Designing a minibinder against a Bacteroidota DUF4180 domain-containing protein

This site combines an exposed strand edge, whose backbone needs hydrogen-bond partners, with hydrophobic side chains and scattered charges on either side. A binder has to replace the water on all of them with something chemically suitable.

Target sequence: MKIEAHNINDTNIAEVISEANVINKVEDGIDLLGNLYYQGFDRIIIYEKNITPVFFDLKTGIAGEILQKFSNYRVQLAIVGDFSKYNSKSLNNFIY

Starting binder, 77 residues: MRRRRLAVIFAHPEDDGRIVLRLVELDDDGISAEEVRRRVIEGLINPTDGDSIELPPDASPEDINRAFEALLRRASQ

The two are predicted to dock like this:
Amino acid sequence: MKIEAHNINDTNIAEVISEANVINKVEDGIDLLGNLYYQGFDRIIIYEKNITPVFFDLKTGIAGEILQKFSNYRVQLAIVGDFSKYNSKSLNNFIY
Amino acid sequence: MRRRRLAVIFAHPEDDGRIVLRLVELDDDGISAEEVRRRVIEGLINPTDGDSIELPPDASPEDINRAFEALLRRASQ
């Protein structure tokens, strides 16, 4: 995992660059947030390809837990990717 | 026409603790990775009004999840 820093008009943005998943569970998102917050970043860019698909399965609650922590730290998050594959039907892949 | 639908979901906490979730589509013909990055960075610096869902400061993780689901449905259309 590599962090590319973008510093513009006193705004410190961390772009997370990885070939593997960076967030697989709630703790991963919270740890990333805390680490980057401690380094002085207040805006974080993460790519959808580096986030476990179950993050986008709303029954898991992972997104809500992580996003609440970002709000508590007043850190903005941008998730970039193709979200057309995450509909309510994606849950059915586990059962049928 | 391109079939890939690139987008950004922003989570923007407000000074009063409210959370704004925003969806911005980036699906332009031939958009480069560099241009995508530029637009994402611009959106983080200068958030614009748009397709958004606002949550109160005491929103539970479940409330946030429900709002996030609503945005994902719009992005999959």

The binder's first strand pairs with the target's edge from L77 to G81. Its first helix covers the target sheet around I13 and I45, while its second lies against target F56, L67 and F83 on the other side. Every structure and binding outcome here comes from prediction, with nothing measured. Each design edits the reference, meaning the best binder so far, and is compared with it.

The first design changes I to P at position 45, and predicted binding is greatly reduced. The isoleucine in the first helix rests on target I8 and I13, whereas proline makes no lasting contact, and binder L44 also loses target I13. Proline probably distorts the helix as well as removing hydrophobic surface.

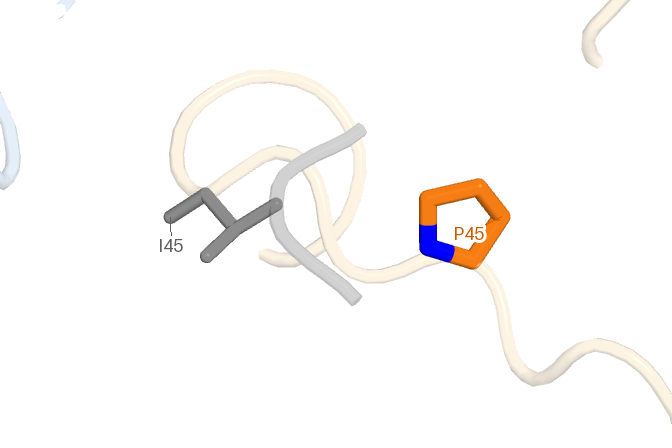
I to P at position 45, with the old binder overlaid on the new pose, the old side chain gray, the new one orange, and no target residue (blue in the close-ups) near enough to draw. Each close-up shows one of several predicted models, with close polar atoms joined by dashes; the text goes by what most predictions agree on, which may be fewer bonds.

Next come L to N at position 6, A to S at position 7 and A to E at position 75. Predicted binding is essentially unchanged. Binder N6 only grazes target G81, but S7 keeps the backbone hydrogen bond to G81 and the contact with target F83. Binder E75 sits near the like-charged target D82 without an evident net cost.

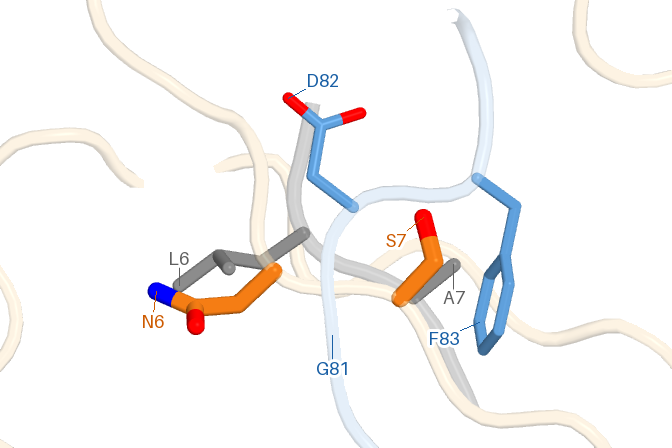
L to N at position 6 and A to S at position 7, beside target G81, D82 and F83.

With R to E at position 37, the design underperforms in silico. The first-helix arginine forms a salt bridge with target E15. Glutamate hydrogen-bonds to target H6 but puts negative charge near target E4 and E15, so attraction probably gives way to repulsion.

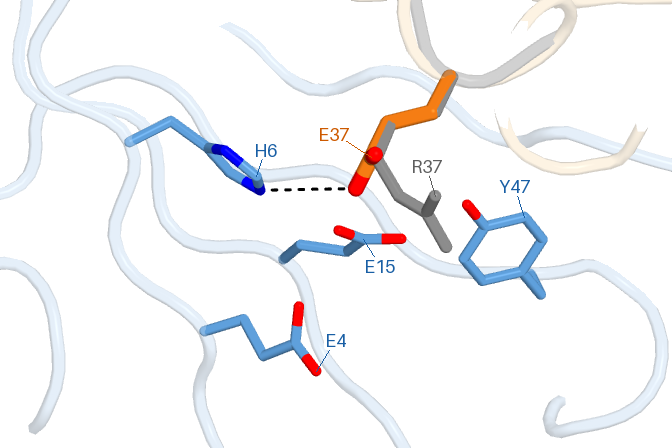
R to E at position 37, with target E4, H6, E15 and Y47.

Combining L to V at position 6, A to S at position 7 and A to M at position 59 leaves predicted binding about level. Binder V6 brushes target V80 and G81, and serine again preserves the strand pairing. Loop position 59 bonds to target Q68 through its backbone, which methionine can also do.

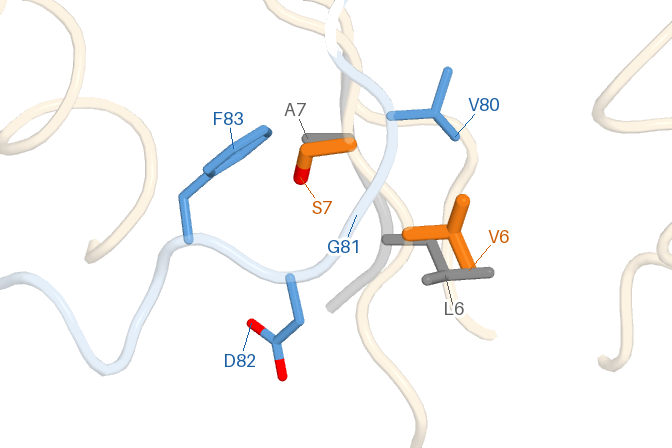
L to V at position 6 and A to S at position 7, near target V80 through F83.

S to A at position 76 improves predicted binding, and this design becomes the reference. Near the end of the second helix, serine hardly reaches target N87, while alanine settles against target S84. Alanine favors helices and has no hydroxyl to desolvate, either of which could help.

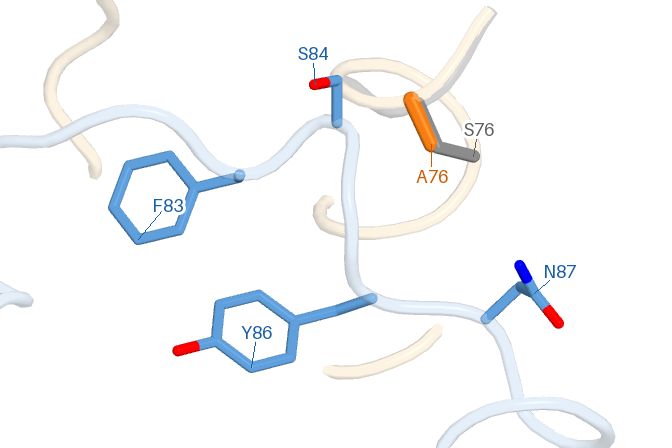
S to A at position 76, with target F83, S84, Y86 and N87.

After L to K at position 72, predicted binding is sharply reduced. The second-helix leucine lies against target F56 and F83. Lysine retains both and hydrogen-bonds to the F56 backbone, but binder F68 loses target A63 and L67. A charge in this aromatic patch seems to unsettle the neighboring packing.

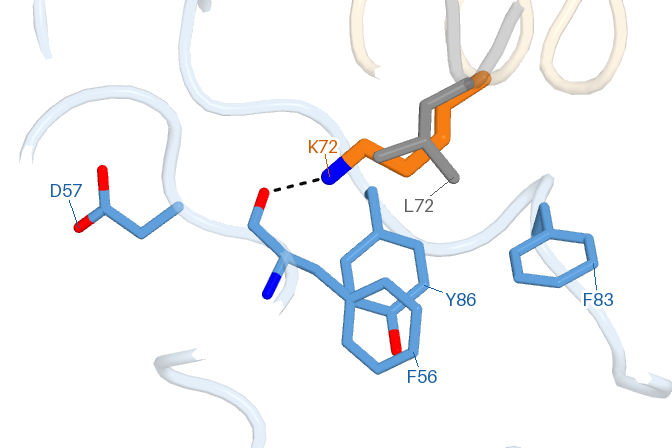
L to K at position 72, among target F56, D57, F83 and Y86.

A design with A to L at position 11 outperforms in silico and takes over as the reference. Alanine contributes only a backbone hydrogen bond to target L77. Leucine keeps it and reaches target L67 and F70, apparently filling hydrophobic space beside the paired strands.

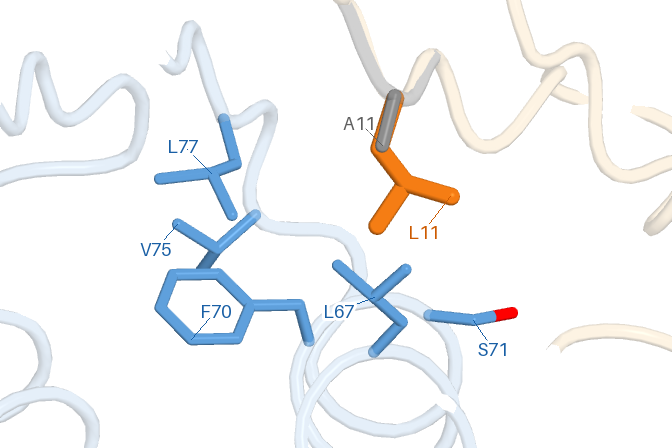
A to L at position 11, with target L67, F70, S71, V75 and L77.

One residue back, F to P at position 10 reduces predicted binding by a wide margin. Phenylalanine covers target A78, whereas proline touches L77 instead, and contacts shift along the strand as far as binder R5. Proline lacks an amide hydrogen and restricts the backbone, so it likely disturbs the strand's shape.

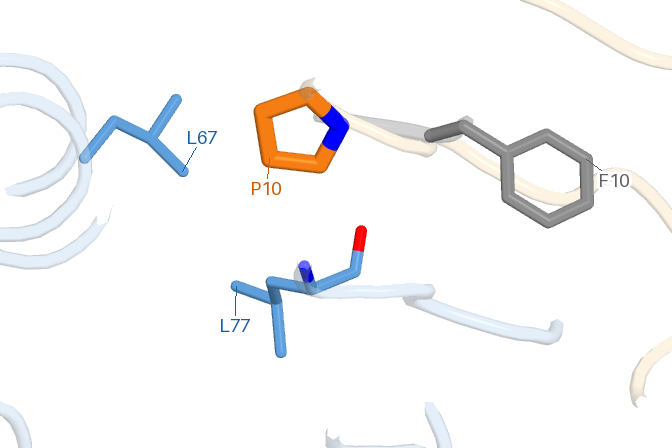
F to P at position 10, with the old binder overlaid on the new pose, near target L67 and L77.

R to H at position 5 makes no real difference to predicted binding. This loop residue trades a backbone hydrogen bond with target D82 for glancing contacts with G81, D82 and F83, suggesting that the bond is dispensable.

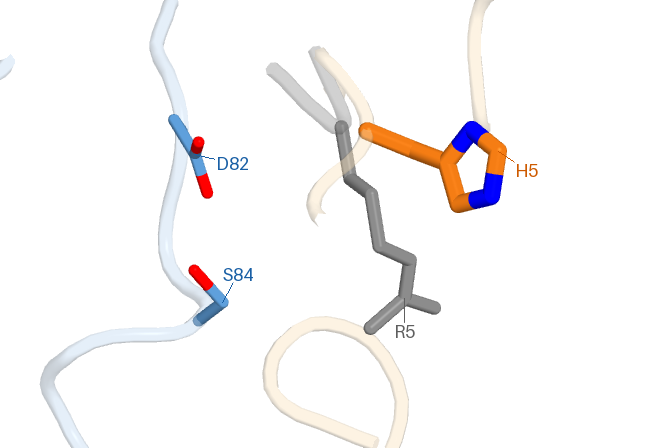
R to H at position 5, beside target D82 and S84.

With L to K at position 44, the design badly underperforms in silico. The first-helix leucine nestles among target I13, R43, I45 and A78, and its backbone hydrogen-bonds to R43. Lysine holds none of these, probably because a hydrophobic hollow bordered by arginine is a poor home for positive charge. A new salt bridge from binder R37 to target E4 does not compensate.

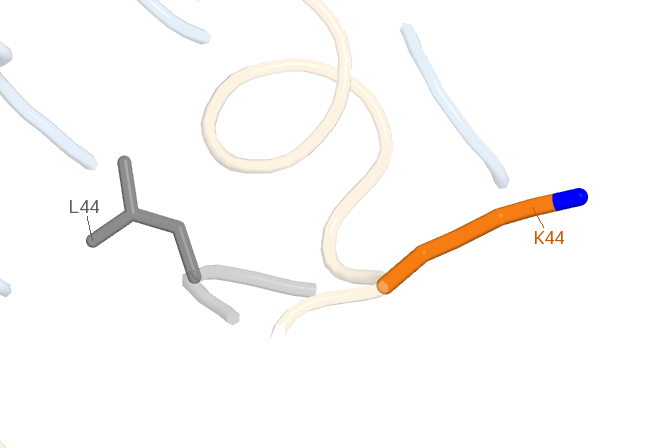
L to K at position 44, with the old binder overlaid on the new pose and no target residue near enough to draw.

Predicted binding is effectively unchanged by R to T at position 4. Both loop residues just skim target D82. Binder R5 loses its hydrogen bond to D82, again at no apparent cost.

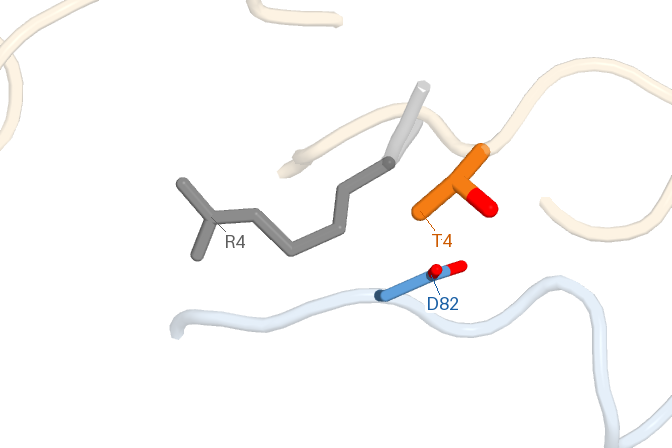
R to T at position 4, next to target D82.

Changing A to L at position 7 greatly reduces predicted binding. Leucine keeps the backbone bond to target G81 and the contact with F83, while binder R5 and L6 lose target D82. These contacts hardly explain so large a drop. Since designs carrying serine here hold level, limited room is a plausible cause.

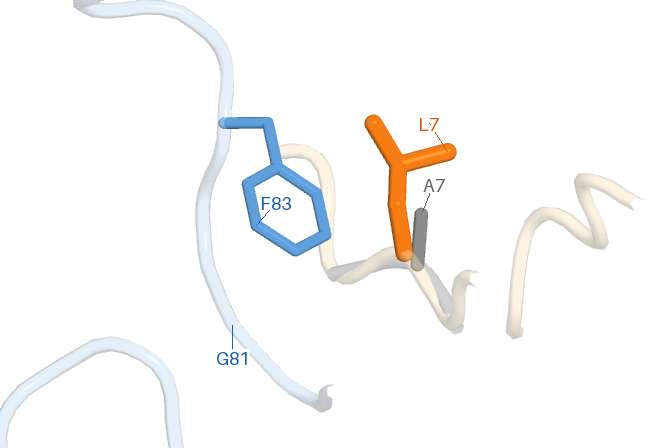
A to L at position 7, against target G81 and F83.

For I to L at position 45, predicted binding holds steady. Leucine still covers target I8 and I13 and also touches T11. Unlike proline, it offers similar hydrophobic bulk and suits a helix, which may be all this position needs.

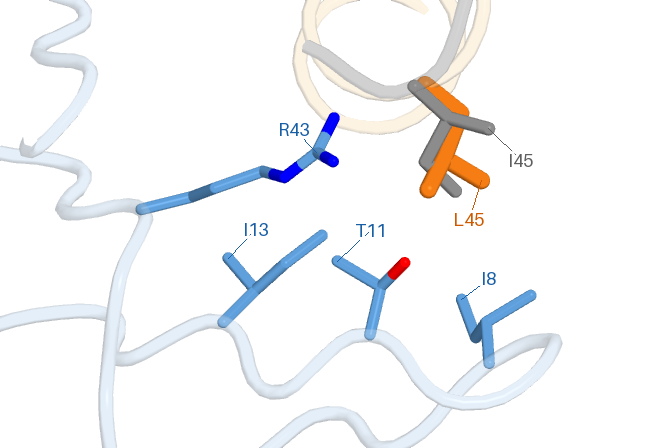
I to L at position 45, with target I8, T11, I13 and R43.

N to I at position 65 leaves predicted binding about where it was. The second-helix asparagine hydrogen-bonds to the backbone of target L58 and G64. Isoleucine gives up that bonding but lies against L58, G61 and G64, so nonpolar contact may offset the loss.

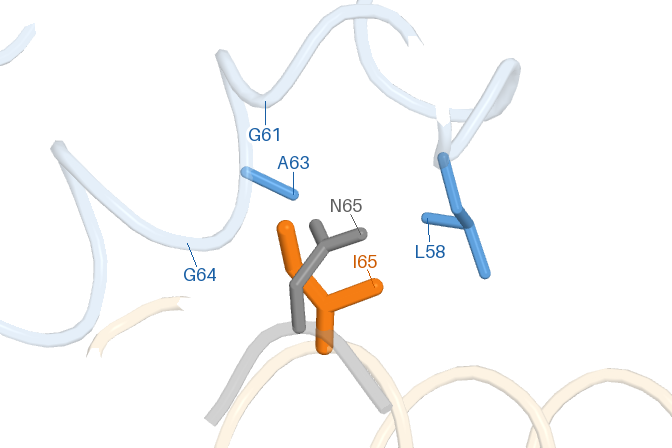
N to I at position 65, near target L58, G61, A63 and G64.

The next design has L to M at position 6, I to V at position 9 and F to D at position 68, and it underperforms heavily in silico. Binder M6 and V9 keep their predecessors' contacts. Binder F68 fills a pocket of target F55, F56, L58, A63, L67 and I79, of which aspartate reaches only L67. Swapping that ring for a charge is the likeliest cause, although the edit is not tested alone.

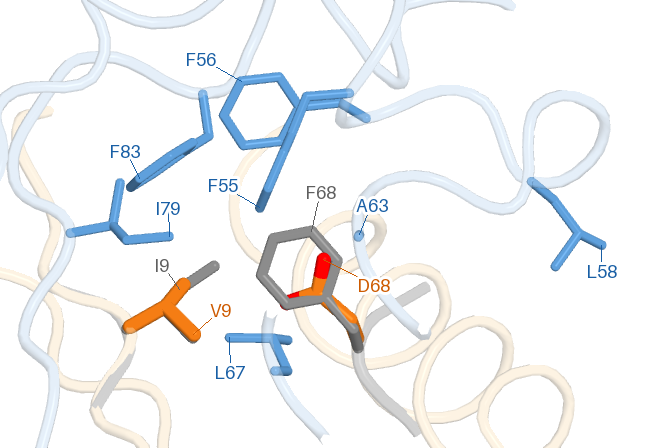
I to V at position 9 and F to D at position 68, with target F55, F56, L58, A63, L67, I79 and F83.

R to K at position 73 leaves predicted binding much the same. The second-helix arginine touches target S88 and lysine has no persistent partner, so that contact appears to matter little.

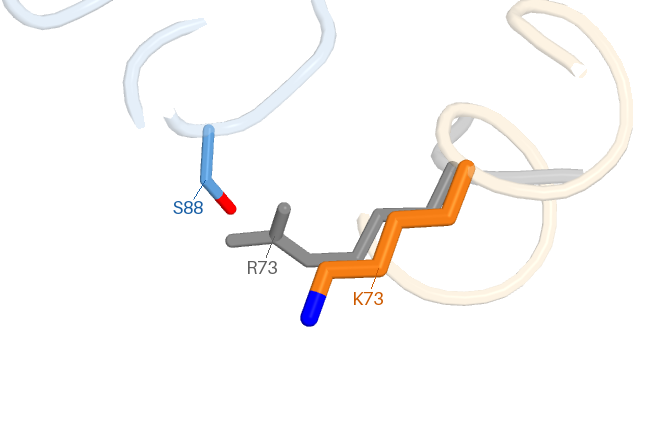
R to K at position 73, beside target S88.

With L to P at position 6, E to I at position 69 and L to V at position 72, predicted binding is improved, giving a new reference. Binder P6, in the loop before the strand, only brushes target G81. Glutamate at 69 touches target L58, while isoleucine reaches F56 too, and binder V72 keeps leucine's contacts with target F56, F83 and Y86. A more hydrophobic helix face may explain the gain, but no single edit can be credited.

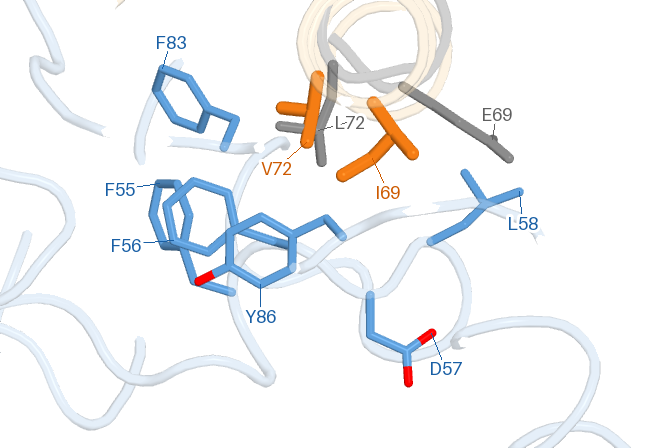
E to I at position 69 and L to V at position 72, with target F55 through L58, F83 and Y86.

V to I at position 20, S to T at position 52 and S to T at position 60 together leave predicted binding practically unchanged. The first two sit on strands with no stable target contact, and loop position 60 loses only a faint touch on target Q68.

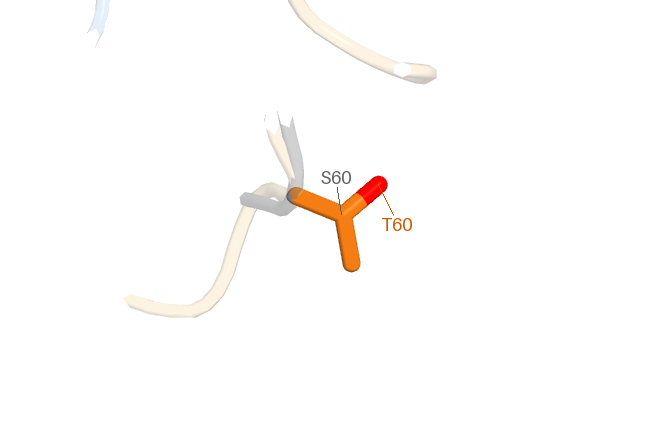
S to T at position 60, with no target residue near enough to draw.

The best design overall is therefore the last reference, which carries P6, L11, I69, V72 and A76. It far outperforms the starting binder in silico, with a confidently predicted interface.

Final binder: MRRRRPAVIFLHPEDDGRIVLRLVELDDDGISAEEVRRRVIEGLINPTDGDSIELPPDASPEDINRAFIALVRRAAQ

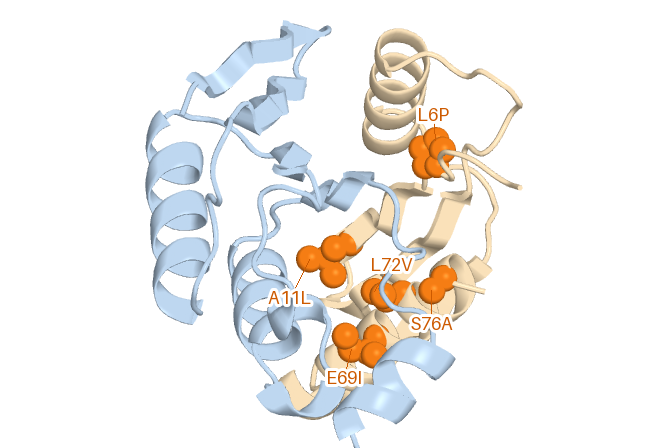
The final complex, with the target pale blue, the binder pale orange and the side chains that differ from the start as orange spheres.

The predictions favor a regular binder strand paired with target L77, I79 and G81. It should have a small residue at position 7, no proline at position 10, and leucine at position 11 to reach target L67 and F70. On the first helix, they favor leucine at 44 in the hollow by target I13 and A78, isoleucine or leucine at 45, and arginine at 37 facing target E15.

On the second helix, the best-predicted face has phenylalanine at 68, aliphatic residues at 69 and 72 against target F56, and alanine at 76. Binder positions 4 to 6, 65 and 73 appear more forgiving. The things to avoid are proline in the contacting strand or at 45, bulk at 7, negative charge at 37, and charged side chains at 44, 72 and probably 68.